The starting design is an antibody Fv modelled against a bacterial SnoaL-like domain-containing protein.

Target sequence: MSVETVAKRLVALCREGKYEEAQKELYSKDAESIEPDGLPPGALGNVKGLDAIFEKGKKFQESIEQVHGGEISDPIVAGNWFSCIMTLDVTMKQYGRVNMSEVCVYHVNKDGKIDKEQFFYDVG

Starting design: VH: QVQLQESGPGLVKPSQTLSLTCSFSGFSDFNVFTGIGWIRQPSGKGLEWLAHIGKNDVKDYNPSLKSRLTISKDTSKNQVSLKITSVTAADTAVYFCAHVNLIRRAIRYWGQGTLVTVSS VL: DIQMTQSTSSLSASVGDRVTITCRASQSINNYLNWYQQKPGKAVKLLIYYASKLQSGVPSRFSGSGSGTDYTLTISSLQQEDFATYFCQQGYDNPFTFGQGTKLEIK

Computed backbone of the complex, before any changes:
Amino acid sequence: MSVETVAKRLVALCREGKYEEAQKELYSKDAESIEPDGLPPGALGNVKGLDAIFEKGKKFQESIEQVHGGEISDPIVAGNWFSCIMTLDVTMKQYGRVNMSEVCVYHVNKDGKIDKEQFFYDVG
Amino acid sequence: QVQLQESGPGLVKPSQTLSLTCSFSGFSDFNVFTGIGWIRQPSGKGLEWLAHIGKNDVKDYNPSLKSRLTISKDTSKNQVSLKITSVTAADTAVYFCAHVNLIRRAIRYWGQGTLVTVSS
Amino acid sequence: DIQMTQSTSSLSASVGDRVTITCRASQSINNYLNWYQQKPGKAVKLLIYYASKLQSGVPSRFSGSGSGTDYTLTISSLQQEDFATYFCQQGYDNPFTFGQGTKLEIK
Repeated sequence: MSVETVAKRLVALCREGKYEEAQKELYSKDAESIEPDGLPPGALGNVKGLDAIFEKGKKFQESIEQVHGGEISDPIVAGNWFSCIMTLDVTMKQYGRVNMSEVCVYHVNKDGKIDKEQFFYDVG
Repeated sequence: QVQLQESGPGLVKPSQTLSLTCSFSGFSDFNVFTGIGWIRQPSGKGLEWLAHIGKNDVKDYNPSLKSRLTISKDTSKNQVSLKITSVTAADTAVYFCAHVNLIRRAIRYWGQGTLVTVSS
Repeated sequence: DIQMTQSTSSLSASVGDRVTITCRASQSINNYLNWYQQKPGKAVKLLIYYASKLQSGVPSRFSGSGSGTDYTLTISSLQQEDFATYFCQQGYDNPFTFGQGTKLEIK
């Protein structure tokens, strides 16, 4: 699959709330997931491998009490990379209601699989 | 492919409890971004949201009906149930099961609907 | 509750016409406005979400626009299969609420 096709497919699945399905379909088994530097203790951090990415996603979902809305932008593609903006309005079990906004950046390898996701947001 | 199937009694007598079941398939386990809900449509009238339930047993009821509604799930059977107590003729409607996208705040998939008539 | 009003209950048009259906919310709903198509004997179908975003698999002749309290569904070239009832729904606040519907009849 082309990088543009991978990007559109990822965004389409995530817009349906199908984040784990997107990872199963589109990610390589050795994919990396990278968070910003300076996260507080106990925050979800960097992981390697698709199983670890599944577990990070599961832990994130376990921290949510309720989802109030959000949006996922169309992707922007450059070479073997694409990005989108994801926003989420949620009540967190430990922190109350927050508005999350991040730039998500993805690399597509020569086999047409995502092998790196990197998230950019203000740590505070 | 997401599929939703309503099952209900067809006919219920006034003052009884109406019980509805939604069987679903074609999507992963419940997550926090999606839910199963119920919508009804009385004959010749508008649609009314009743309730939805998500992964963590988060339950959102229509406030005007909350005292009469109970929504529950059985994840081992891929089923969601709705009970409405003390029914009257005003509860006669087609009842729809709904797959809800909580990020977009929209109903992605609807069941075909099942008619429930409240009559003596 | 946020009331959703569709001022036109029925509308007649011919194949090939451009059709516009309007929906008004009783307060601003920050583009959490969705459009649905309902046909007898078929499951209700999501057409447009977030005021203007086309749902995957929906023909491009359907479009949505608007903001604040006023929203519009447009069918750019009406087809025979577009005979249906169309209704809007706000997702801004609980409970979700729906317009009364606009029945589109094709001449």

Numbering is sequential along each chain. In CDR-H1, heavy V32 and F33 rest on a patch formed by target Y19, Q61, I64, V67 and L88. CDR-H3 spans target R15 and E16 on a helix and target V67 to G70 on a strand, where heavy I103 pairs backbone to backbone with G70. Light Y32 meets the same strand.

Every verdict on binding comes from assessing a predicted structure's interface, with nothing measured. Each variant is made from and compared with the baseline, the best design so far.

Light Y32 lies against target G69 and hydrogen-bonds to the G70 backbone. What does light Y32W do?

Prediction: The calculation disfavors it. No reliable pose emerges, so contacts cannot explain the result, though the larger ring may fit poorly beside the strand.

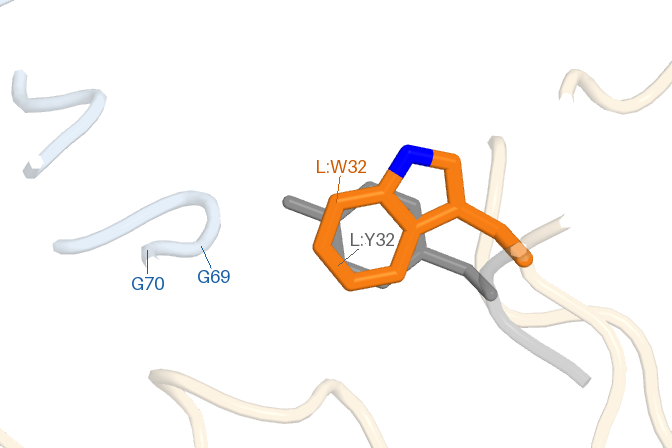
Light Y32W beside target G69 and G70, with the old side chain gray, the new one orange and target residues blue. The close-ups each come from a single predicted structure, whose polar contacts are dashed; only those that persist from model to model count as bonds in the text.

Light Y50, in CDR-L2, has no consistent target contact. How does light Y50R fare?

Prediction: It is favored and becomes the baseline. Arginine hydrogen-bonds to the target G70 backbone, and its positive charge may suit neighboring E71.

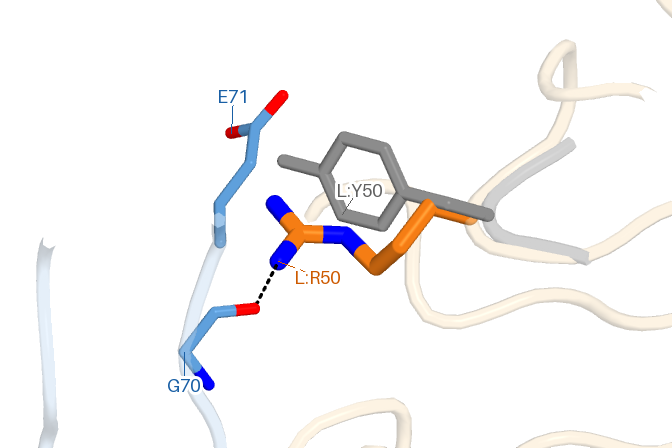
Light Y50R with target G70 and E71.

Light Y32 still touches target G69 and G70. What follows from light Y32K?

Prediction: The calculation rates it about level, and the baseline stays. Lysine finds no lasting partner. Heavy F33 and V58 gain packing on target G17 and Q66, respectively, while heavy R105 loses strand contacts and light K53 loses a salt bridge to target E71. These shifts may cancel.

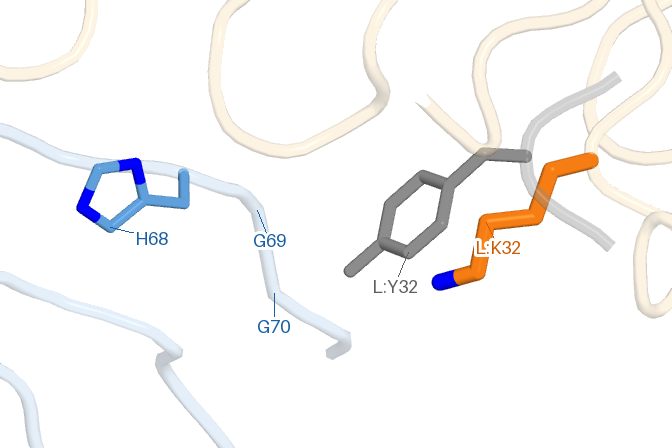
Light Y32K with target H68, G69 and G70.

Light R50 donates a hydrogen bond to the target G70 backbone. What happens when light R50E reverses its charge?

Prediction: This variant is strongly disfavored, and its placement is uncertain. Glutamate cannot donate that bond and plausibly repels target E71.

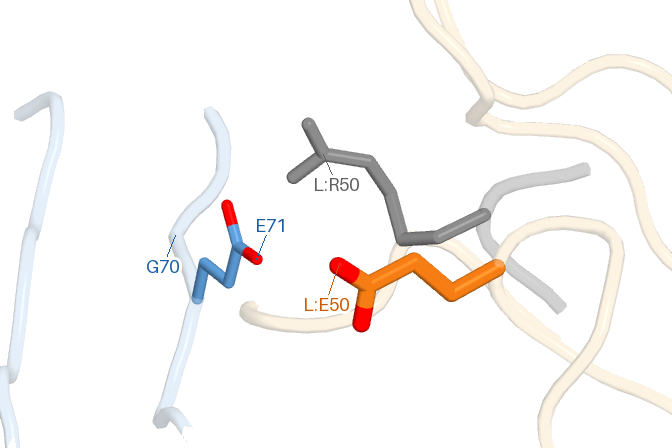
Light R50E with target G70 and E71.

Heavy R104, in CDR-H3, forms a salt bridge with target E16. It also packs against target R15 and bonds to its backbone, bringing like charges together. How does heavy R104I compare?

Prediction: The calculation favors it, and it is carried forward. Isoleucine only grazes target R15. Heavy N56 gains hydrogen bonds to the target I64 and E65 backbones, and heavy F33 reaches target G17, although heavy R105, light Y32 and light K53 give up some strand contacts. Relief of repulsion, along with this resettling, may outweigh the lost bonds.

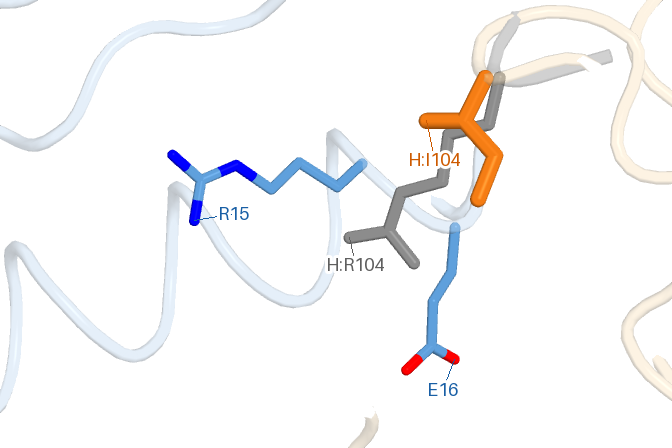
Heavy R104I with target R15 and E16.

Light Y32 now keeps only its hydrogen bond to the target G70 backbone. What is the effect of light Y32M?

Prediction: Methionine is favored and enters the baseline. It makes no persistent contact, but light Q55 gains a hydrogen bond to target E16. Removing the ring perhaps lets the light chain settle differently.

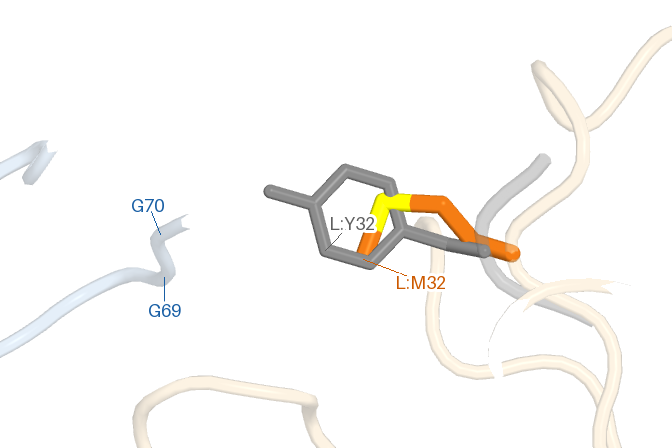
Light Y32M with target G69 and G70.

Light M32 has no regular partner on the target. Where does light M32K rank?

Prediction: It is favored by the calculation and becomes the baseline. The contacts are unchanged and do not explain why. Longer-range attraction to target E71 is possible, but lysine was no advance on tyrosine before heavy R104I, so its value seems to depend on context.

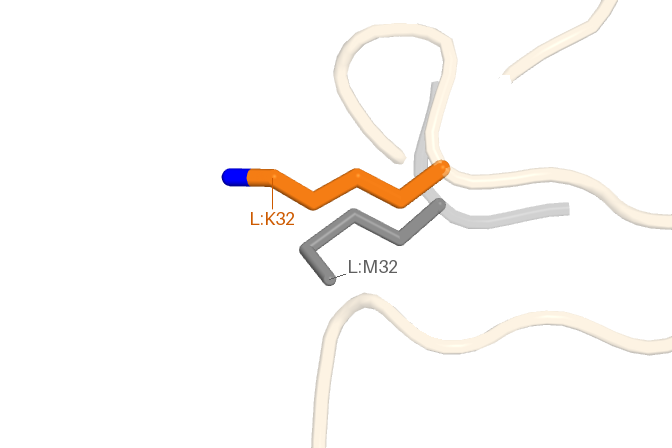
Light M32K, with no target residue close enough to be drawn.

Heavy V58, in CDR-H2, rests against target E65 and Q66. What comes of removing its side chain with heavy V58G?

Prediction: The result is about even, so valine stays. Glycine scarcely reaches those residues, and heavy N56 loses its bond to target E65. A new hydrogen bond from heavy D60 to target Q66 may compensate.

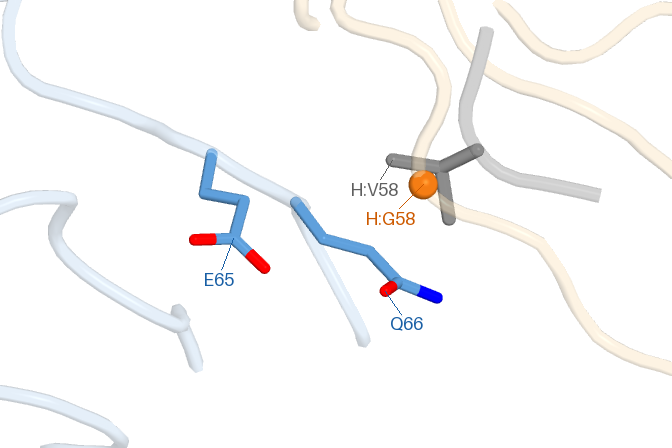
Heavy V58G with target E65 and Q66.

Heavy V32 nestles against target Q61, I64 and V67. How does the larger side chain of heavy V32I fare?

Prediction: The calculation has no clear preference, and valine remains. Isoleucine touches the same residues, suggesting that the extra carbon fits but adds little.

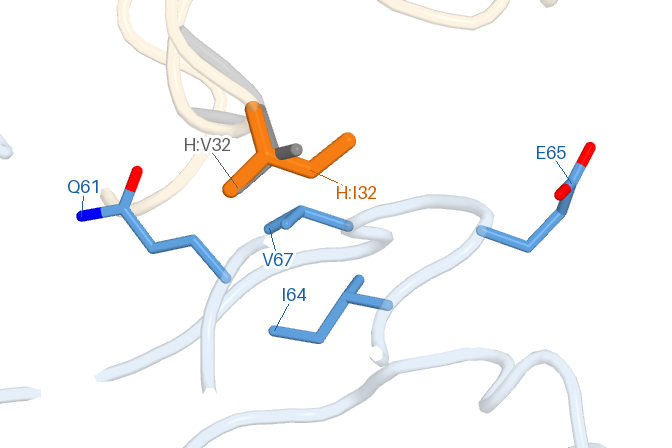
Heavy V32I with target Q61, I64, E65 and V67.

Heavy R108, in CDR-H3, lies against target E16 and forms a salt bridge with it. What does heavy R108N do?

Prediction: The ranking hardly moves, and the baseline stands. Asparagine makes no stable contact, and light Q55 also lets go of target E16. These polar interactions may contribute little after the cost of displacing water.

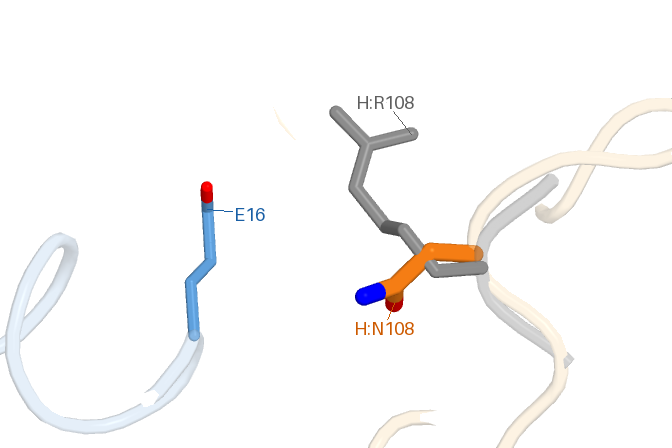
Heavy R108N with target E16.

Heavy R105, also in CDR-H3, hydrogen-bonds to the target H68 backbone and lies over G69. What happens with heavy R105Y?

Prediction: The calculation disfavors it by a wide margin. Tyrosine leans on target H68 without the hydrogen bond. Heavy L102 gains a backbone bond to target G69, but heavy I103 leaves target Y19 and light Q55 leaves target E16. The rigid ring probably shifts the loop out of a better arrangement.

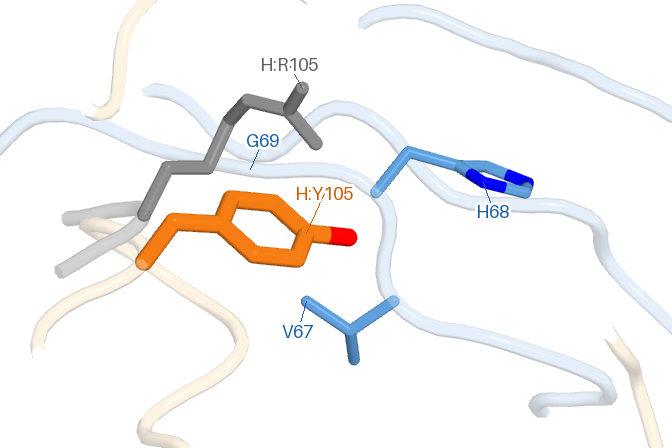
Heavy R105Y with target V67, H68 and G69.

Light Y49, a framework residue, packs against target R15. How does an acid do here, in light Y49D?

Prediction: It is neither favored nor disfavored, and is not kept. Despite its opposite charge, aspartate does not engage target R15, perhaps because it is too short. The bond from light Q55 to target E16 is also lost.

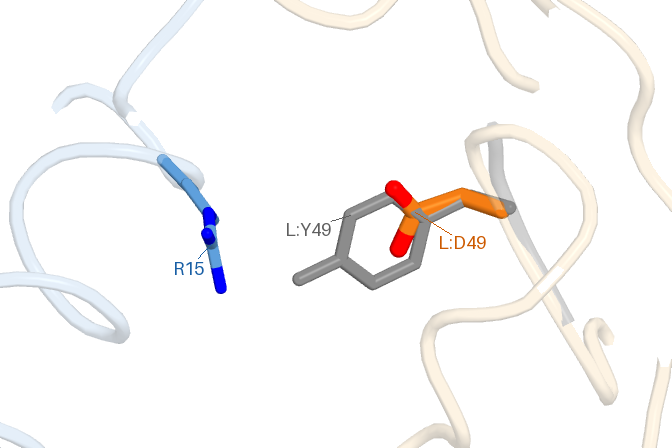
Light Y49D with target R15.

Light K53, in CDR-L2, forms a salt bridge with target D74 but sits near positively charged target R15. What follows from light K53H?

Prediction: The two come out roughly equal, and lysine stays. Histidine only brushes both residues, so lost attraction may balance relieved repulsion.

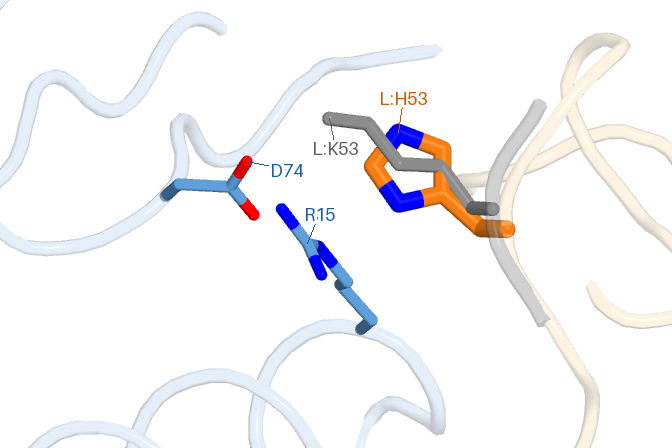
Light K53H with target R15 and D74.

Light R50 now packs against target E71 in a salt bridge. What does restoring tyrosine with light R50Y do?

Prediction: The calculation sees little difference, and arginine is retained. Tyrosine lies against target E71 and bonds to the G70 backbone, while light K32 takes over the salt bridge. That substitute charge, absent at the start, may explain why arginine no longer has the advantage.

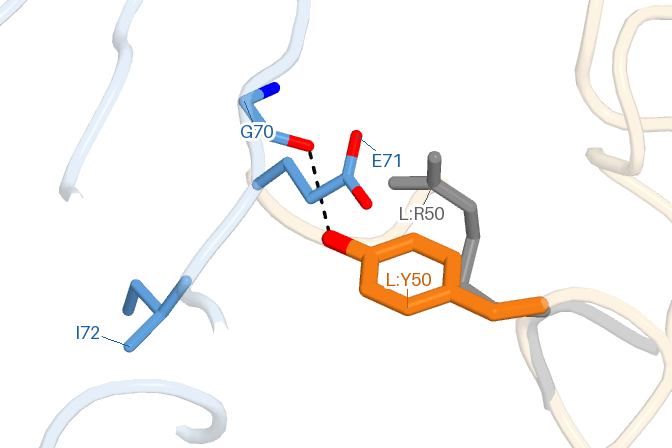
Light R50Y with target G70, E71 and I72.

The ring of light Y49 still rests on target R15. How does the small nonpolar replacement light Y49V compare?

Prediction: It roughly ties with the baseline, which is kept. Contact with target R15 disappears, as does the bond from light Q55 to target E16. Together with the aspartate variant, this suggests that the ring is dispensable.

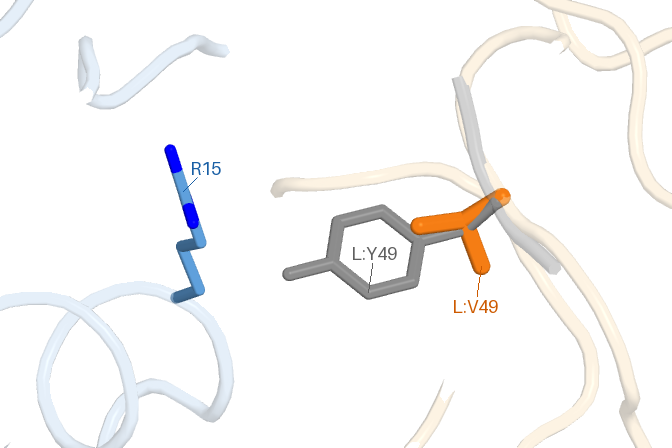
Light Y49V with target R15.

Heavy N56, in CDR-H2, hydrogen-bonds to the backbones of target I64 and E65. What comes of lengthening it with heavy N56Q?

Prediction: The outcome is essentially unchanged, and asparagine remains. Glutamine trades those bonds for packing against target E65, apparently a fair exchange.

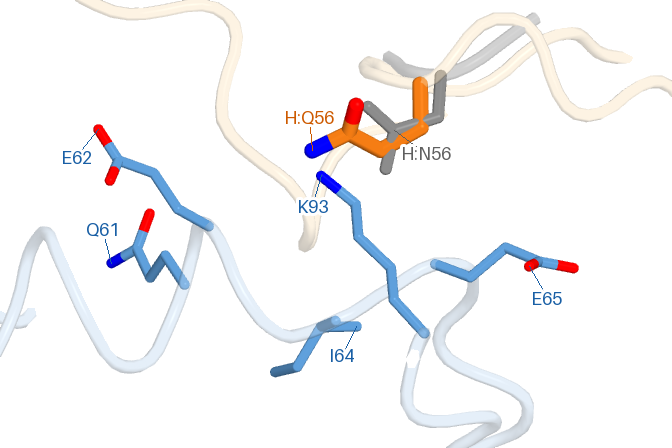
Heavy N56Q with target Q61, E62, I64, E65 and K93.

The best design overall carries heavy R104I and light Y32K/Y50R. It is strongly favored over the start by the calculation, and its interface is predicted with confidence.

Final design: VH: QVQLQESGPGLVKPSQTLSLTCSFSGFSDFNVFTGIGWIRQPSGKGLEWLAHIGKNDVKDYNPSLKSRLTISKDTSKNQVSLKITSVTAADTAVYFCAHVNLIIRAIRYWGQGTLVTVSS VL: DIQMTQSTSSLSASVGDRVTITCRASQSINNKLNWYQQKPGKAVKLLIYRASKLQSGVPSRFSGSGSGTDYTLTISSLQQEDFATYFCQQGYDNPFTFGQGTKLEIK

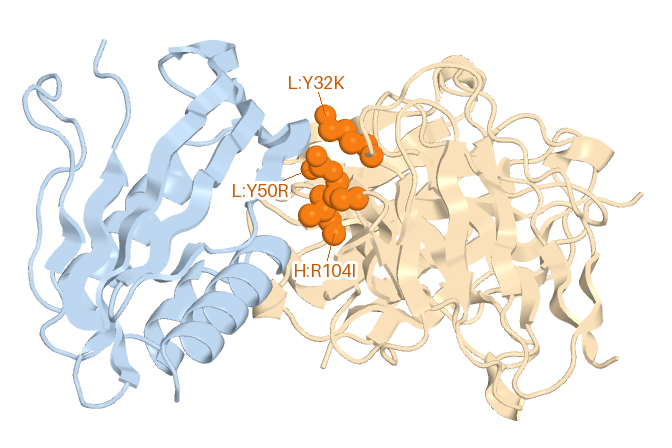
The whole final complex, with the target pale blue, the binder pale orange and side chains that differ from the start as orange spheres.

Against this target, the predictions favor an interface built on nonpolar heavy V32, F33, L102 and I103, covering the surface around target Y19 and V67, with backbone pairing to target G70. Of these, only heavy position 32 is varied, accepting valine or isoleucine, so the case for the others rests on contacts alone. Along the strand, heavy position 105 does much better with flexible, hydrogen-bonding arginine than with tyrosine. Beside target R15, heavy position 104 does better with uncharged isoleucine than with arginine.

On the light chain, the predictions favor a flexible side chain at position 32 once heavy I104 is present, and a positive charge near target E71, which light R50 or K32 can apparently supply. Heavy positions 56, 58 and 108 and light positions 49 and 53 tolerate the single replacements tried. The choices to avoid are tryptophan at light 32 and, above all, glutamate at light 50 and tyrosine at heavy 105.